Mutating a minibinder against a Mesorhizobium DUF2288 domain-containing protein

The target is a DUF2288 domain-containing protein from Mesorhizobium: MKDGGPEYAQGDRVRLLRLSDEFLSGLPEEDVAELNTLIGREWTVEEWHEELGQLEISNALSQSATIHFAWVPPEWVERIR

The starting minibinder is: MKRRRRYIFPRSAEAYSVALESIREREAEETGVDLLELSVAVDDGGEEPNASVTTRYRADPDDEVSVTVTASDDAVVITIEVDR

Modelled complex:
């Protein structure tokens, strides 16, 4: 969490560790339930947006009908490599 | 075939411009839907977060396109489904 921020590249693998209560509060219950199933899962880095301090990540590993894309702070993920 | 993509991003103007551009590029590349106008308005003057999206798009006439938006205290979620 602390070094000069390792560079992320498209294709890197991360694990989503959390989504904050504020991120989820107010969404429909079925959306929250679905997002909760993705916490703890591996996501692929699509882009590091340095000017926002946000990672754009995607989860399509399940081959489900829905592909998720999320912009999250790097503190919410851990790099897997 | 059905293609559903869900995009979740922070409720901030800075994030909107980055996320909406990524969404536009991705949908054009992956589904062939050209999102000619895509903007998000989040009403936080009421009792609960409420969001709307304004879209204008061009797509293959055989495609059925659905765009919906929801919001939380800190996020916006745009769901785009393309059904051929």
């Amino acid at each position: 969490m602390k070094d000069g921020g390792p560079e992320y590249a498209q294709g890197d693998r991360v694990r989503l560790l959390r989504l904050s209560d504020e991120f989820l509060s107010g969404l429909p219950e079925e959306d929250v339930a679905e997002l909760n199933t993705l916490i703890g899962r591996e996501w692929t880095v699509e882009e590091w947006h340095e000017e926002l301090g946000q990672l754009e990540i995607s989860n399509a590993l399940s081959q489900s009908a829905t592909i998720h894309f999320a912009w999250v702070p790097p503190e919410w993920v851990e790099r897997i490599r | 075939m059905k293609r559903r993509r869900r995009y979740i991003f922070p409720r901030s103007a800075e994030a909107y411009s980055v996320a909406l551009e990524s969404i536009r590029e991705r949908e054009a590349e992956e589904t062939g839907v050209d999102l000619l106008e895509l903007s998000v308005a989040v009403d936080d003057g009421g009792e609960e977060p409420n969001a709307s999206v304004t879209t204008r798009y061009r797509a293959d006439p055989d495609d059925e396109v659905s765009v919906t938006v929801t919001a939380s205290d800190d996020a916006v979620v745009i769901t785009i489904e393309v059904d051929r």

All structures and outcomes here come from computational prediction, and none has been measured in an experiment.

1. R5H+R6V gives a predicted gain over the starting design. Both positions are on the binder's first strand, which pairs with a target strand. V6 gives up the arginine's salt bridge to target E34 and its hydrogen bond to H68, but keeps the backbone hydrogen bonds to I67 and F69 and still lies against H68. Binder H5 touches target I67 as well as F69. Valine's preference for strands may support the pairing, though the two mutations can't be separated. This candidate becomes the working design.

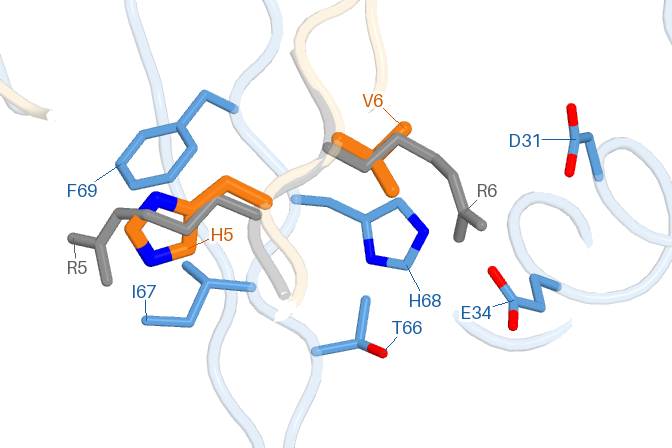
R5H+R6V near target D31, E34 and T66 to F69, with old side chains in gray, new ones in orange and target residues in blue. In every panel, a dashed line is a polar contact in that particular model; some don't hold up in repeat predictions, and the text doesn't count them.

2. A19G+S72N is expected to be a much weaker binder than the working design. In the binder's first helix, A19 rests its methyl group on target W71, and glycine hardly reaches that ring. In the binder loop, N72 adds a hydrogen bond to the target's S25 backbone but loses the serine's packing with L24 and L27, while binder D73 lets go of target E22. Less cover for W71, a floppier helix or the rearranged loop could each contribute. Neither mutation is kept.

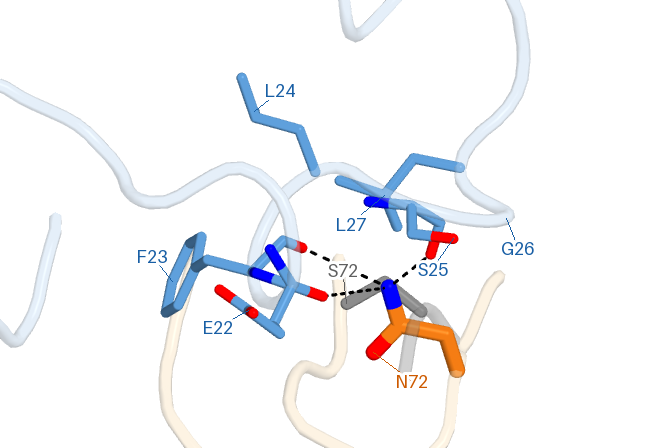
S72N beside the target stretch from E22 to L27.

3. A15S+S72D+D73I ranks worse and is dropped. Binder S15, in the first helix, gains a hydrogen bond to target Q54, but the loop largely disengages. D72 only grazes target S25 and G26, where serine bonded to the backbone of E22 and F23, and binder I73 has no lasting contact in place of the aspartate's backbone bonds to target E22 and S25. The loop's losses plausibly outweigh the new bond from the helix.

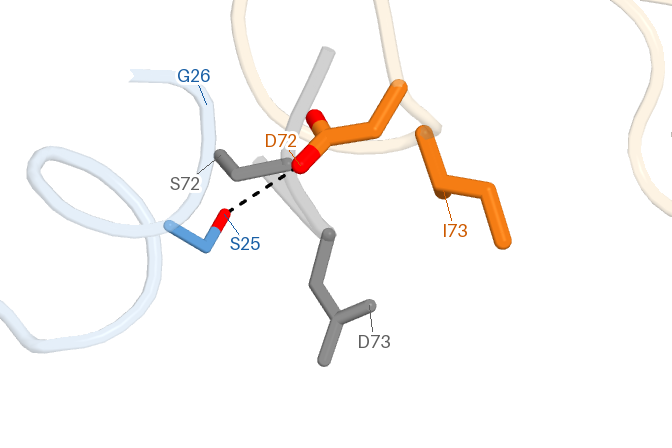
S72D+D73I near target S25 and G26, with the old binder overlaid on the new pose.

4. H5P+F9L+A71P is predicted to destabilize the complex. Binder P5 keeps target F69 but loses I67, binder L9 still meets target W71, and P71 on the fourth strand loses the alanine's faint contact with target G26 and L27. Proline has no backbone NH and generally suits strands poorly, so the prolines are reasonable suspects, as is the loss of an aromatic partner for W71. The working design stays as it is.

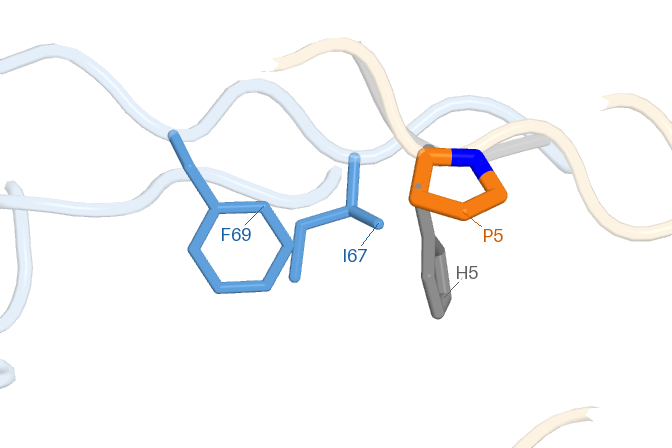
H5P next to target I67 and F69.

5. R4K+I8K+A75G comes out as a predicted loss and is set aside. Binder I8 sits among target F23, L35 and A70; lysine keeps the strand pairing and F23 but leaves the other two. Binder G75 loses the alanine's contact with target F23, and K4 forms its salt bridge with target D31 instead of E34. A likely reading is that this hydrophobic patch is poorly served by a charged side chain and a missing methyl group.

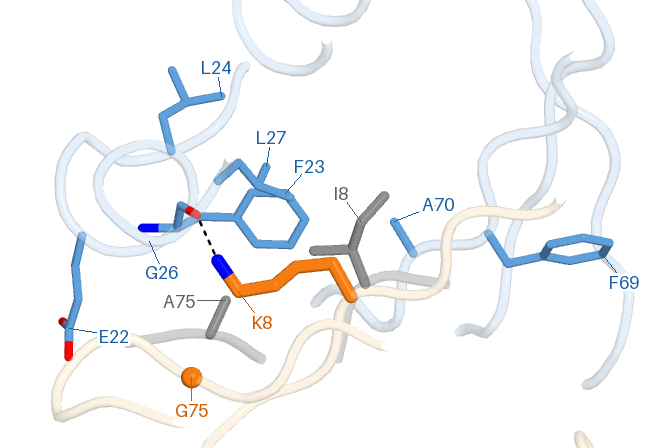
I8K+A75G with target residues including F23, L27, F69 and A70.

6. R4Q+H5N+E14D leaves predicted affinity about unchanged. Binder Q4 loses the salt bridge to target E34 while keeping its hydrogen bond to T66 and its backbone pairing with A65 and I67. Binder N5 touches target F69 but no longer I67, and helix position 14 only brushes target L52 with either residue. This suggests that the strand's backbone matters more here than its charge. The mutations are not carried forward.

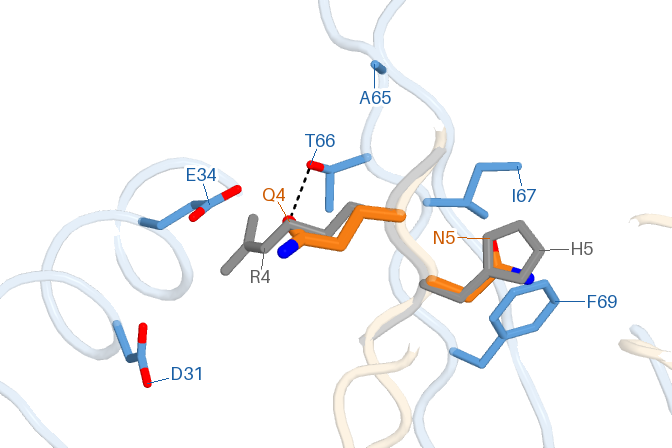
R4Q+H5N beside target D31, E34, A65, T66, I67 and F69.

7. S72G+D74G ranks about level with the working design, which is retained. The loop glycines make only glancing contact, giving up the bonds from binder S72 to the target's E22 and F23 backbone and from binder D74 to E22. However, removing D74 also takes a negative charge away from target E22, and binder P10 and I23 pick up packing, P10 with target F23 and Q54 and I23 with W71. These effects may roughly cancel.

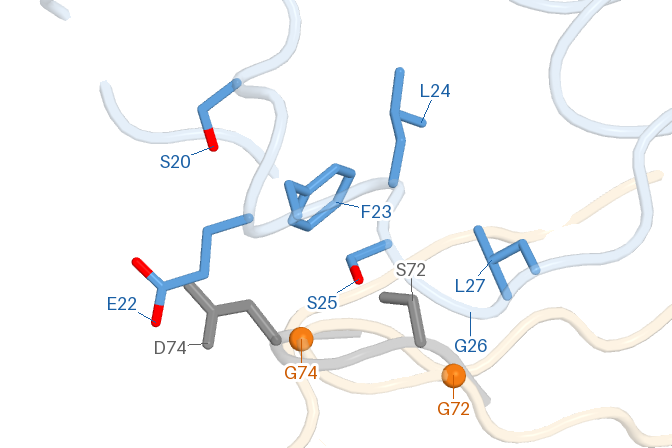
S72G+D74G facing target S20 and E22 to L27.

8. V18I+A71I is expected to reduce affinity. On the helix, binder I18 keeps the valine's contacts with target H49 and L52 and adds E51. Binder I71 makes no stable contact despite its bulk, and the adjoining loop loses contacts with target E22, F23 and L24. Both replacements of A71 so far accompany losses, so it may help position that loop, but neither is tested alone. The candidate is discarded.

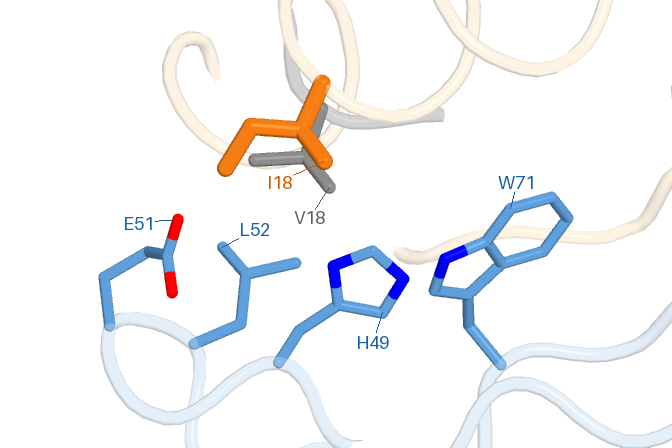
V18I among target H49, E51, L52 and W71.

9. With F9V+A19L, the design is expected to be a weaker binder, and neither mutation is adopted. Both new side chains still touch target W71, and L19 also reaches L52. Along the helix, though, binder V18 loses target H49, binder S22 loses W71, and binder R26 loses its salt bridge to E46. The larger leucine may nudge the helix out of place, or valine may cover the tryptophan less well than phenylalanine.

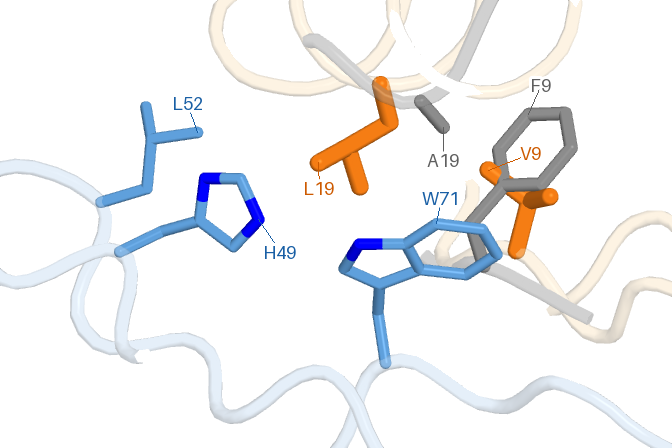
F9V+A19L around target H49, L52 and W71.

10. E14Q+A15K ranks worse, so the working design stands. Binder Q14 loses a marginal contact with target L52, while K15 lies against L52 and Q54, reaching further than the alanine did. Across the interface, binder S72 slips off target L24. These small contact changes don't explain the result.

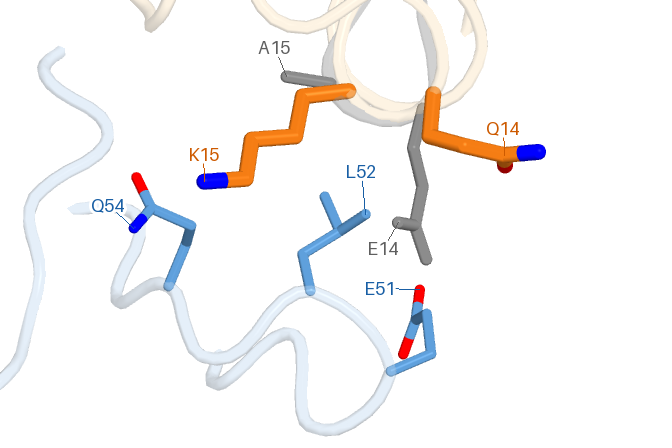
E14Q+A15K near target E51, L52 and Q54.

11. S22Y+R26K makes no appreciable difference to predicted binding. In the helix, binder S22 only touches target W71, whereas tyrosine also contacts F69 and hydrogen bonds to E56. Binder K26 keeps the arginine's salt bridge to target E46 but loses the one to E56. A benefit at one position may offset a cost at the other, or both may be neutral. Neither is taken forward.

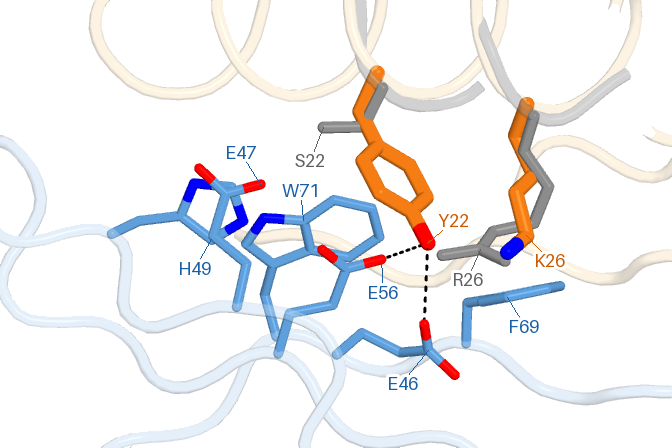
S22Y+R26K with target E46, E47, H49, E56, F69 and W71.

12. H5R+S22R+V69A is predicted to stabilize the complex. Binder R22 keeps the serine's contact with target W71, adds H49, and forms salt bridges with E47 and E56, so it joins binder R26 over an acidic patch. Restoring binder R5 drops the contact with target I67, and binder position 69, on the fourth strand, has no persistent target contact before or after. The new charge pairing is the likeliest explanation, although it isn't isolated. All three mutations enter the working design.

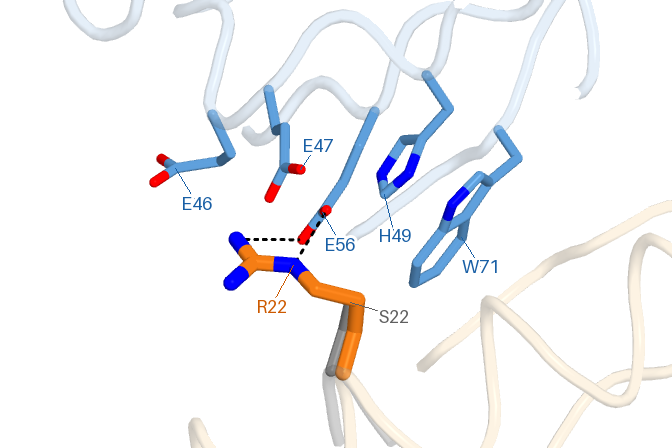
S22R with target E46, E47, H49, E56 and W71.

13. R4Q+V18Y+E30D brings a predicted loss and is not kept. Binder Q4 loses salt bridges to target D31 and E34. Binder Y18 touches only target L52, where valine also meets H49 and E51, and binder D30 loses a faint helix contact with target F69. Since R4Q was tolerated in candidate 6, a poor fit of the bulky tyrosine seems plausible. The background differs, however, and R4 now has the D31 bridge to lose too.

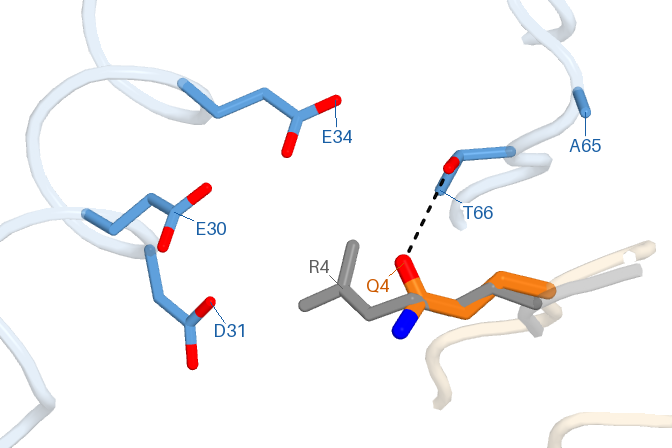
R4Q near target E30, D31, E34, A65 and T66.

14. I8T+S72N is expected to reduce affinity. Binder T8 preserves the backbone pairing and touches target F23 but, like the earlier lysine, loses L35 and A70. Binder N72 bonds to the target backbone at F23 and S25 instead of E22 and F23, and binder D73 loses its backbone bonds to E22 and S25. Both mutations echo earlier losses, so either the thinner hydrophobic packing or the disturbed loop could be responsible. The working design is unchanged.

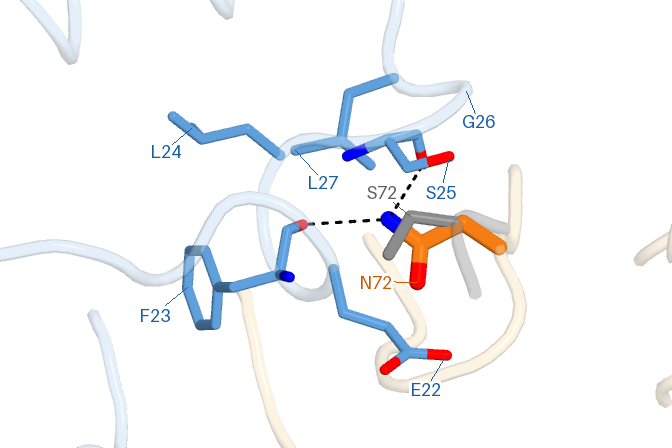
S72N alongside target residues E22 to L27.

15. E48R+S72G is expected to enhance affinity, and both mutations join the working design. Binder R48, in a loop, just reaches target G26 and L27, where glutamate had no regular contact. G72 again gives up the serine's hydrogen bonds, while binder T70 gains one to target D31 and binder D73 settles against S25 as it leaves E22. Binder R4 also loses its bridge to D31. The contacts don't clearly explain the gain; swapping a negative charge for a positive one may suit this acidic target, and glycine may let the loop relax.

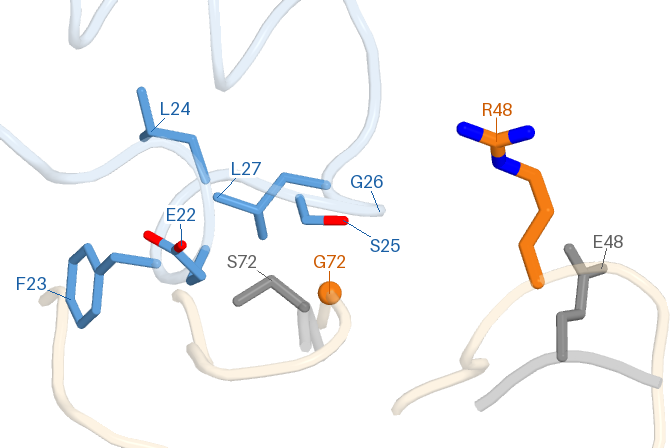
E48R+S72G by the target segment from E22 to L27.

16. P10L+D74E produces a large predicted loss and is rejected. Binder L10 loses the proline's contact with target Q54, while binder E74 still lies against the like-charged target E22. The pose shifts: binder R4 loses its bonds to target E34, A65 and T66, and binder K2 picks up L61, S64 and A65. Proline may hold the end of the first strand in a useful shape, though the longer acid beside E22 could also contribute.

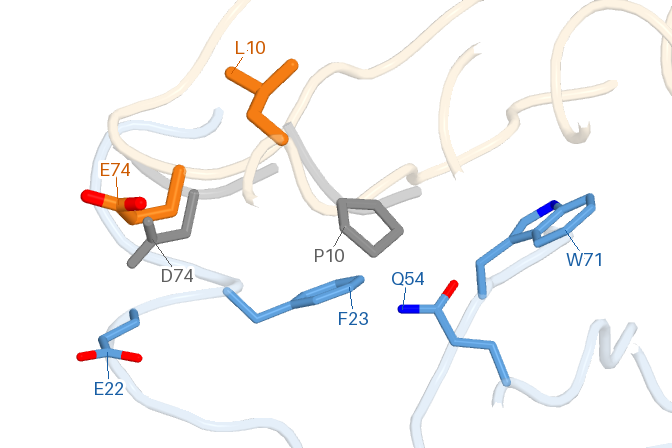
P10L+D74E with target E22, F23, Q54 and W71.

The best design overall is candidate 15, which carries R6V+S22R+E48R+V69A+S72G relative to the start. It ranks far better than the starting design, and its interface is predicted with confidence.

Its sequence is: MKRRRVYIFPRSAEAYSVALERIREREAEETGVDLLELSVAVDDGGERPNASVTTRYRADPDDEVSVTATAGDDAVVITIEVDR

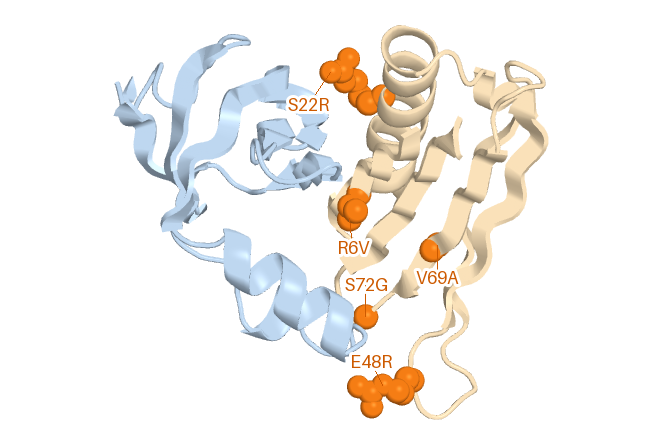
The final complex, with the target in pale blue, the binder in pale orange and side chains that differ from the start as orange spheres.

For this target, the predictions favor a binder strand whose positions 4, 6 and 8 pair through their backbone with target A65, I67, F69 and W71. Position 5 accepts several polar side chains, valine suits position 6, and position 8 appears to need a hydrophobe such as isoleucine that reaches target F23, L35 and A70. Binder Y7 and F9 provide aromatic cover for W71, with P10 against target Q54.

On the helix, the favored pattern is compact nonpolar residues, V18 and A19, against target H49, L52 and W71, followed by arginines at 22 and 26 for the target's E46, E47 and E56. Near the target's E22 to P28 stretch, the best model pairs glycine at binder 72 with arginine at 48, and keeps binder T70, D73, A75 and V77 against target P28, S25, F23 and L27 respectively.

The predictions disfavor candidates with proline at binder 5 or 71, polar residues at 8, smaller side chains at 9, extra bulk at 18 or 19, glycine at 19, asparagine or aspartate at 72, or P10L together with D74E. Every candidate combines mutations, so these are patterns across designs, and no single substitution is established as their cause.